Target: the DUF4251 domain-containing protein from Bacteroidota, MKSKIFYALSICNLLAFSFYLFSFSKKENTKVVDFQDKIIKVRGIVVVDSLGVERVIIGSHLPEPNLSSYGSRLNSRDKVGVSGVMLYDAEGQERGGYVTDDGLGNAFLSLDSKTNMQLLLLSEPQGAAAIMLNDHDRKNTITLSTSDGNASVKLKKNDKNIKLYENEK

Starting binder: an antibody Fv with heavy chain (HC) and light chain (LC), each numbered sequentially, VH: QVQLVQSGAEVKKPGASVKVSCKASGYNFNYSLIHWVRQAPGQRLEWMGDIFIDGGRTGYNQKFKGRVTITRDTSASTAYMELSSLRSEDTAVYYCARNEFLGLHSWGQGTLVTVSS VL: DIVMTQSPLSLPVTPGEPASISCRSRQSFSFKFLGQNIAWYLQKPGQSPQLLIYKAFLQNSGVPDRFSGSGSGTDFTLKISRVEAEDVGVYYCFQEARRPYTFGGGTKLEIK

The predicted pose of the binder on its target:
Amino acid sequence: MKSKIFYALSICNLLAFSFYLFSFSKKENTKVVDFQDKIIKVRGIVVVDSLGVERVIIGSHLPEPNLSSYGSRLNSRDKVGVSGVMLYDAEGQERGGYVTDDGLGNAFLSLDSKTNMQLLLLSEPQGAAAIMLNDHDRKNTITLSTSDGNASVKLKKNDKNIKLYENEK
Amino acid sequence: QVQLVQSGAEVKKPGASVKVSCKASGYNFNYSLIHWVRQAPGQRLEWMGDIFIDGGRTGYNQKFKGRVTITRDTSASTAYMELSSLRSEDTAVYYCARNEFLGLHSWGQGTLVTVSS
Amino acid sequence: DIVMTQSPLSLPVTPGEPASISCRSRQSFSFKFLGQNIAWYLQKPGQSPQLLIYKAFLQNSGVPDRFSGSGSGTDFTLKISRVEAEDVGVYYCFQEARRPYTFGGGTKLEIK
């Protein structure tokens, strides 16, 4: 009687240990999925870091900040403004992007501080282009632009516009 | 120096139509985006619609759906806004404005349209 | 439609003093900066509107440095660091992000 119970418990322990070992042997965490010769057609891609913070979003109608998940963000069709690639820092703050807008159709590349847009590359569908640099309080700015057969460089330093072409010598 | 020169003031009866012109100079008109904006006496500015000159693609404020038509003539460097079935509340100054980059950098002088019986 | 609510509606200011004008929307514009096509216009008496600030904070060419714009999301502000007599007129904010594009109700700046 006791020996039959002892063997039954021993067999259960071996089975439990075998399932435990099987779980370890099935661990494959480094496999790269290879889509060689495939074109992937998706509405969006979200890249997360090890803490689950969303760091890069590629998509049409990029989601508004502070939504709880990409799924909620992607399905929020009434809250569209831009499409393309958006960058977020480790705190989840929007730090720039490469996008087109849904309104006027402008193309943008921006790099932001935590509080300001500091660099903007802009191209309009009608052909004008600009590069804009701004410091934190916008007292110091540089703007390069082309439109309508013209080119300009504008410099503001300490809140004063600086003439770059005055009195050619 | 971008200039937008509009047609002169008009007086119309209710039920008539008006067509305001906006002649552009000082830039390549074919690669421009023109907005039409109106202002009734003592009221805020009101966006009516726009046109991308290249290709003639238009967008309209639904408030004016069926009554406003925006067109252009690229050979004359001129945009047009036509408002039909005029009412007394359509009495306003009508502006054309050129969008460049992220704003309406150039405005026409305005065209007063008066609708009265 | 996106409703742009301006305050105050009337702003009497002593010359040399600062002024601040608020523009609010009920709906957030999609991103802090990239989707914010907010502009500020001044309409002086008897004149066409003129652009002061675009993209919420970028100063138009020829606009005095005393004008600055700020804000994001739903709340936008135009500031005048020292009001001058020539600044009299009606100030409008304008969103060009989602059709139909809409102006605020206006703020009449007066010298007192």

Everything below, structures and effects alike, is computed; nobody has measured binding here.

## Step 1: LC S30E with LC E96R

The template, meaning the best design so far, is the starting binder. Two LC mutations come together: S to E at position 30 and E to R at position 96. S30 only grazes the target's E64, P65 and V80, while E96 packs against its L104.

The double mutant should bind the target just as the template does, by prediction, so the template stays. E30 forms a salt bridge with the target's R138, but R96 makes little contact with L104, and the whole pose shifts. HC F101 also loses its packing on E124, which may offset the new charge pair.

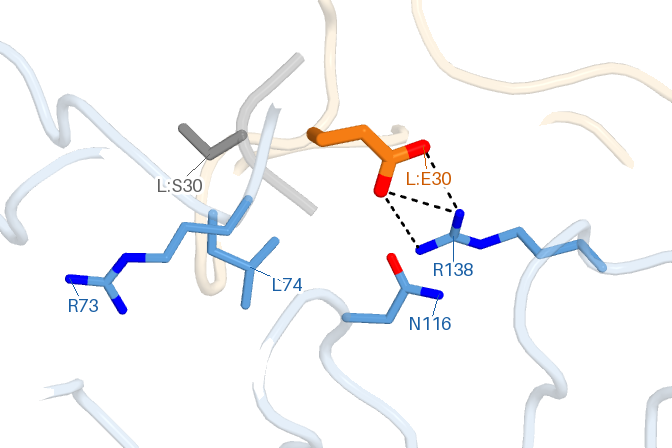
LC S30E, with the old side chain in gray (old binder laid onto the new pose), the new one in orange, and target residues including R138 and N116 in blue. Here and below, any dashes link polar atoms that lie close in one sampled model; only those that persist from model to model count as bonds in the text.

## Step 2: HC F101Y

F to Y at HC position 101 adds a hydroxyl to a ring that packs on the target's L122, E124, A128, A129 and A130. The residue's backbone also hydrogen-bonds to E124.

After F101Y, the predicted affinity for the target is lower, and the template is kept. The model gives no trustworthy placement for Y101, so its contacts cannot be read and the drop goes unexplained.

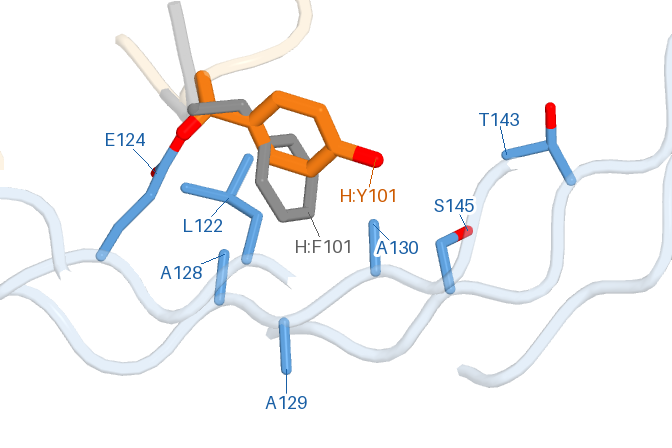
HC F101Y beside the target's L122, E124, alanines 128 to 130, T143 and S145.

## Step 3: LC F33I with LC F57Y

Two LC aromatics change at once: F to I at position 33 and F to Y at position 57. F33 packs on the target's M117, and F57 on its R138.

Against the template, the pair is predicted to leave a better binder, and it becomes the new template. I33 now packs on F108 and L120. Y57 keeps R138, adds packing on N134 and T141, and hydrogen-bonds to N134. An apolar side chain among apolar neighbors and a hydroxyl near a polar one both make sense, but the step cannot say which mutation matters more.

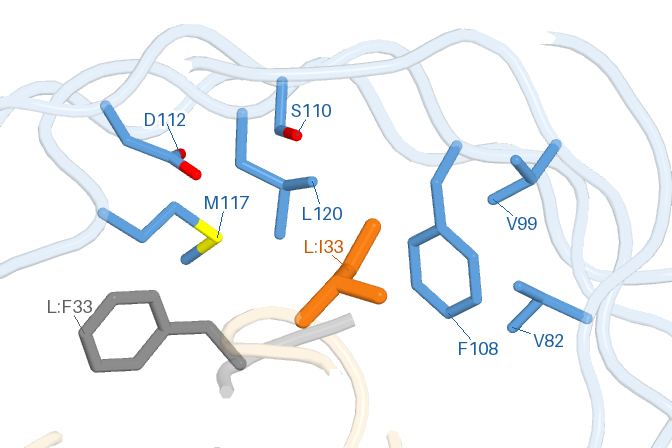
LC F33I near the target's F108, L120, M117 and V82.

## Step 4: HC F52W with LC R99N

F to W at HC position 52 enlarges a ring that packs on the target's L104 and P125. R to N at LC position 99 shortens a side chain that lightly touches G103.

What happens to binding with this pair is that it goes down, according to the prediction, and the template stays. W52 holds P125 but loses L104, and N99 in the LC only brushes D78. The pose shifts, and HC F101 gives up A128, A129 and S145. The bulkier tryptophan may not fit here, though the two mutations are not separated.

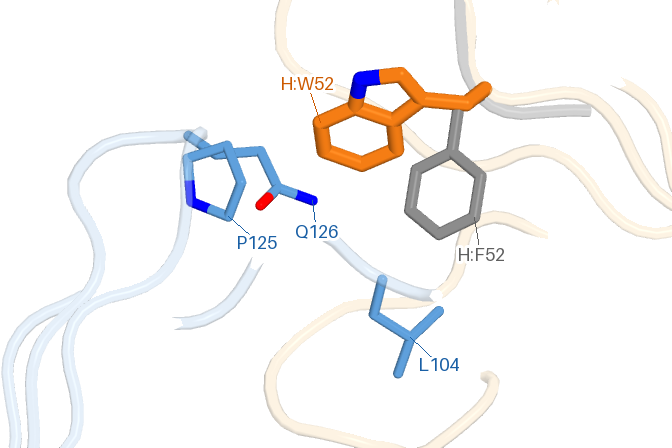
HC F52W, with the old binder laid onto the new pose, near the target's L104, P125 and Q126.

## Step 5: LC L34R with LC Y57D

L to R at LC position 34 replaces a side chain that packs on the target's V80 and V82. Y to D at LC position 57 replaces the tyrosine that packs on N134, R138 and T141 and hydrogen-bonds to N134.

This variant of the binder is predicted to lose affinity, so it is not carried forward. D57 gains salt bridges with R138 and K156, while R34 keeps V80 but not V82. LC F31 also drops V82 and M86. A charged arginine probably suits the valines less well than leucine did, but Y57D could share the blame.

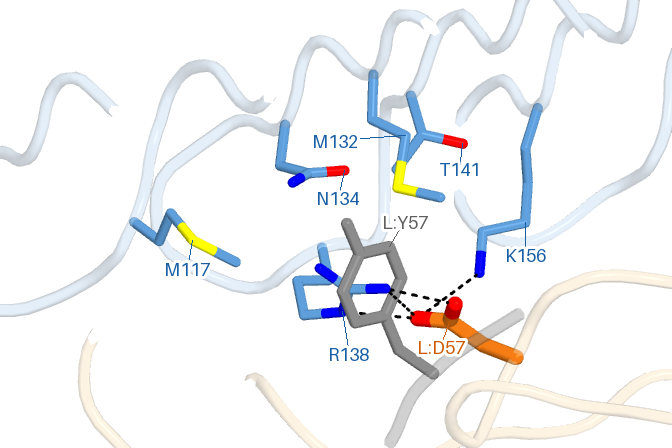
LC Y57D near the target's N134, R138, T141 and K156.

## Step 6: LC E96L

E to L at LC position 96 swaps an acid for an apolar side chain. E96 packs on the target's L104.

The E96L mutant should bind the target more avidly than the template, the model predicts, and takes its place. Oddly, L96 touches L104 only lightly. Elsewhere, HC N99 gains a backbone hydrogen bond to Q126, HC L102 packs on F108 and LC F31 packs on V80. One plausible benefit is that no charge now has to sit beside a leucine.

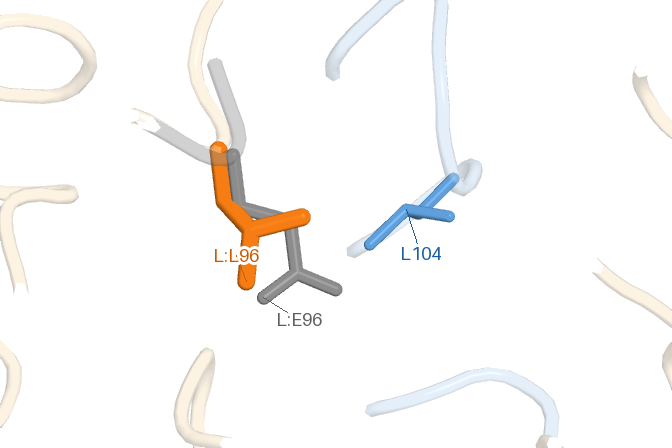
LC E96L beside the target's L104.

## Step 7: HC F101Y with LC R99P

F to Y at HC position 101 returns, now on a changed template and together with R to P at LC position 99. F101 packs on the target's A128, A129, A130 and S145, with a backbone hydrogen bond to E124. LC R99 packs on G103 and hydrogen-bonds to its backbone.

After this pair of mutations, the predicted affinity for the target is higher, and the design becomes the template. Y101 keeps the E124 bond and most of the packing, then adds hydrogen bonds to S147 and to the backbone of T146 and S147. P99 packs on V80 and G103. The tyrosine hydroxyl suits this polar edge, but R99P or the altered template may be what separates this result from Step 2.

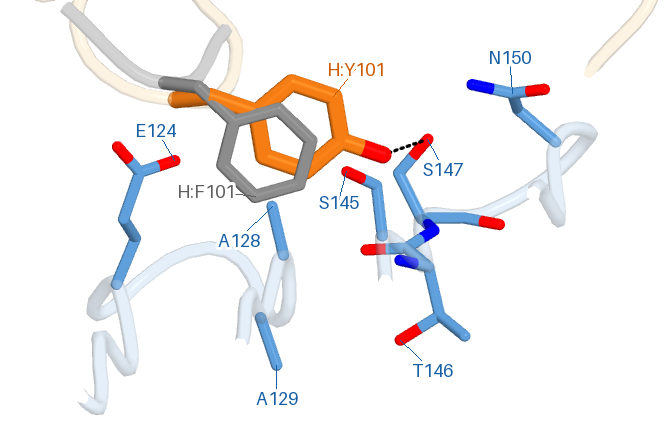
HC F101Y near the target's E124, A128, A129, S145, T146 and S147.

## Step 8: HC N99Y with LC Q59R

N to Y at HC position 99 changes a residue whose backbone hydrogen-bonds to the target's Q126. Q to R at LC position 59 changes one that bonds to K154 through its backbone and to N161.

Against the template, the pair is predicted to leave an unchanged binder, and the template stays. Y99 packs on L104 and E124 and hydrogen-bonds to N106; R59 forms a salt bridge with D159. Meanwhile HC Y101 loses its bond to the T146 backbone, LC Q36 its packing on M117 and LC L96 its packing on L104. Gains and losses may simply cancel.

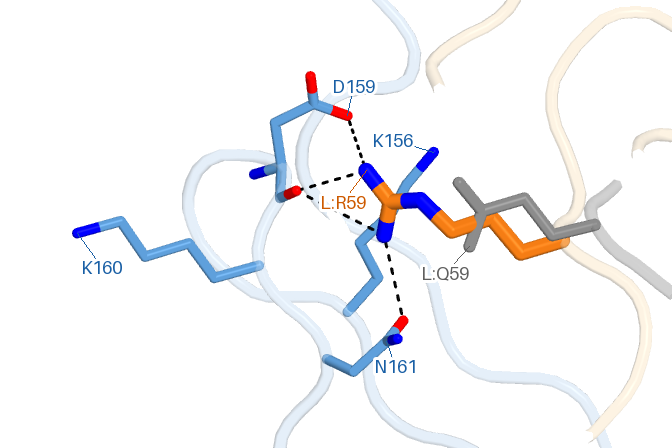
LC Q59R near the target's D159, N161, K156 and K160.

## Step 9: HC Y31I

Y to I at HC position 31 removes an aromatic ring that packs on the target's D148.

What happens to binding with Y31I is that it goes down, and by a large margin in the prediction. The template remains. I31 merely skims P125 and Q126. HC N28 loses its backbone hydrogen bond to D148, and HC L33 and F52 lose their packing on Q126. HC R98 does gain a salt bridge with D148, but that seems not to make up for the missing tyrosine.

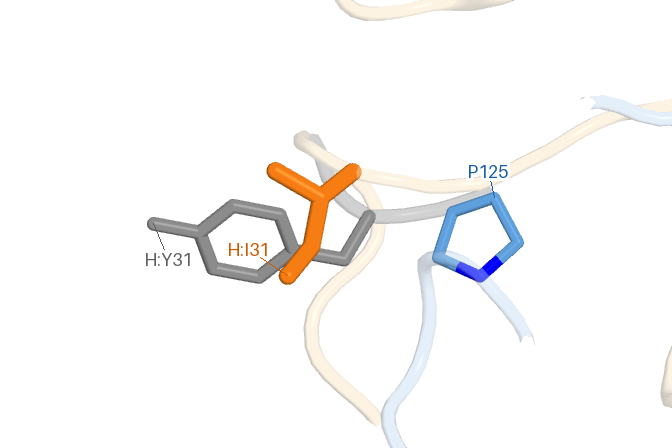
HC Y31I, with the old binder laid onto the new pose, near the target's P125.

## Step 10: HC E100Y

E to Y at HC position 100 replaces an acid that hydrogen-bonds to the target's S147.

The E100Y variant is predicted to lose a great deal of affinity, and the template stays. Y100 keeps the S147 bond and adds packing on S147 and D148, and HC R98 gains a salt bridge with D148. The losses are next door: HC N28 drops its D148 bond, Y31 moves from D148 to Q126, and L33 leaves Q126. The larger side chain may be crowding its neighbors.

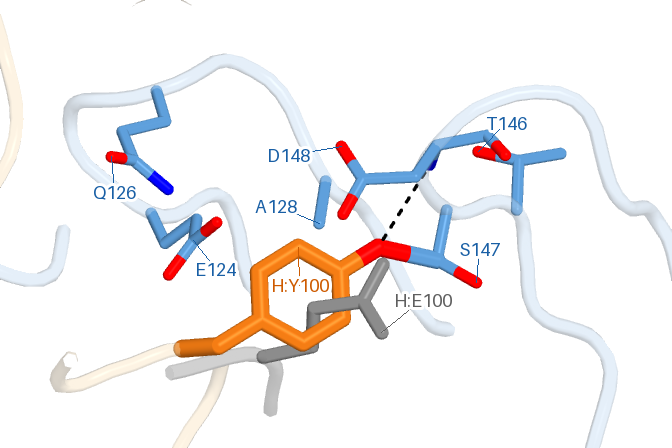
HC E100Y near the target's S147, D148, T146 and Q126.

## Step 11: HC N28K with LC Q59E

N to K at HC position 28 changes a residue whose backbone hydrogen-bonds to the target's D148. Q to E at LC position 59 changes the one held by K154 and N161.

The double mutant should bind the target less avidly than the template, the model predicts, so the template stays. K28's backbone bonds to Q126 instead, and HC Y31 moves from D148 to P125. E59 forms a salt bridge with K156 but loses both earlier bonds. One new charge pair may not repay so many displaced contacts, and the two mutations cannot be told apart.

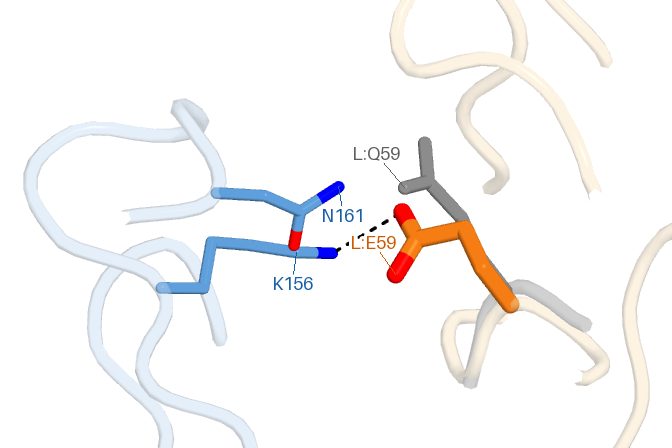
LC Q59E near the target's K156 and N161.

## Step 12: HC Y31I with HC N99Y

Two mutations seen before now meet: Y to I at HC position 31, where the tyrosine packs on the target's D148, and N to Y at HC position 99, where the backbone bonds to Q126.

After this pair, the predicted affinity for the target is lower, and the template stays. I31 packs on Q126, while Y99 packs on L104 and E124 and hydrogen-bonds to N106 and E124. N28 still loses D148. The drop is smaller than with Y31I alone, so Y99 may compensate in part.

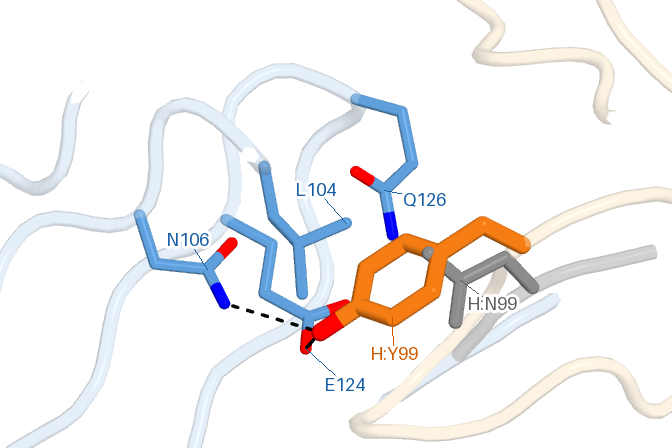
HC N99Y near the target's L104, N106, E124 and Q126.

## Step 13: LC K32Q

K to Q at LC position 32 removes a positive charge. K32 forms a salt bridge with the target's D112, packs on E94, D112 and T115, and bonds to E94 through both its backbone and its side chain.

Against the template, K32Q is predicted to leave an unchanged binder, and the template stays. Q32 keeps only the backbone bond and the packing on E94. The salt bridge therefore seems to contribute little on balance.

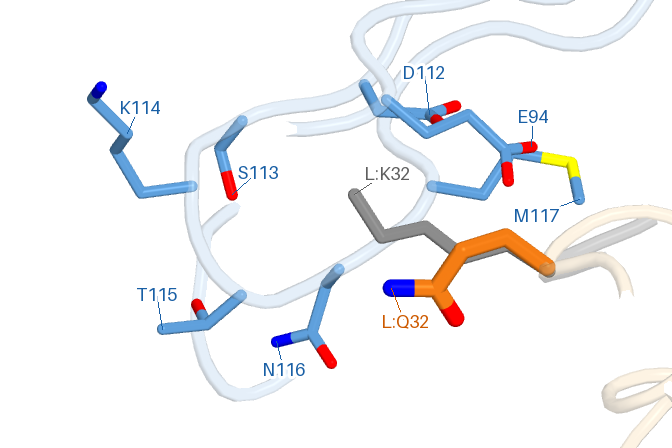
LC K32Q near the target's E94, D112 and T115.

## Step 14: LC Q36D

Q to D at LC position 36 shortens the side chain and adds a negative charge. Q36 packs on the target's M117 and hydrogen-bonds to R138.

What happens to binding with Q36D is that it goes down, again by prediction, and the template stays. D36 forms a salt bridge with R138 but gives up M117. In the HC, N28 and Y31 lose D148, and L33 loses L104. The shorter, charged side chain is probably a poorer partner for methionine.

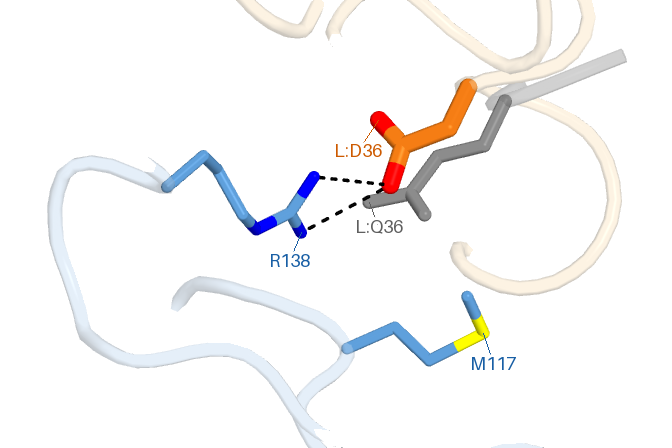
LC Q36D near the target's M117 and R138.

## The final design

The best design is the one from Step 7, predicted to bind far better than the start. It carries HC F101Y and LC F33I, F57Y, E96L and R99P: VH: QVQLVQSGAEVKKPGASVKVSCKASGYNFNYSLIHWVRQAPGQRLEWMGDIFIDGGRTGYNQKFKGRVTITRDTSASTAYMELSSLRSEDTAVYYCARNEYLGLHSWGQGTLVTVSS VL: DIVMTQSPLSLPVTPGEPASISCRSRQSFSFKILGQNIAWYLQKPGQSPQLLIYKAYLQNSGVPDRFSGSGSGTDFTLKISRVEAEDVGVYYCFQLARPPYTFGGGTKLEIK

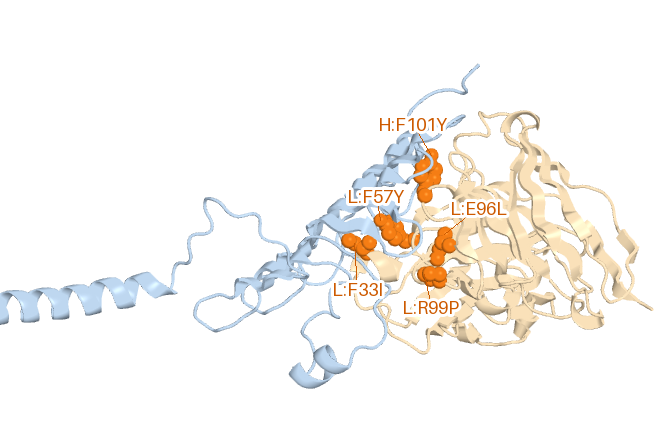
The whole final complex, target pale blue and binder pale orange, with the side chains that differ from the start as orange spheres.

## What this target wants from a binder

The predictions favor a tyrosine at HC 31, against D148; isoleucine there fails twice. They favor keeping glutamate at HC 100, bonded to S147, over a bulky tyrosine. Phenylalanine at HC 52 covers L104 and P125, and tryptophan looks worse, though it was tried only alongside another mutation. Tyrosine at HC 101 can reach S147, but its value seems to depend on the rest of the design.

On the LC, leucine at 96 is the clearest gain, next to L104. Isoleucine at 33, facing F108, and tyrosine at 57, bonded to N134, arrived together and share their credit, as proline at 99 does with HC Y101. Glutamine at 36 is favored over aspartate, while position 32 tolerates losing its charge.

The main thing to avoid is chasing salt bridges at the expense of fit. Three different LC acids, E30, D57 and D36, pair with R138, and none of those designs is predicted to improve on its template.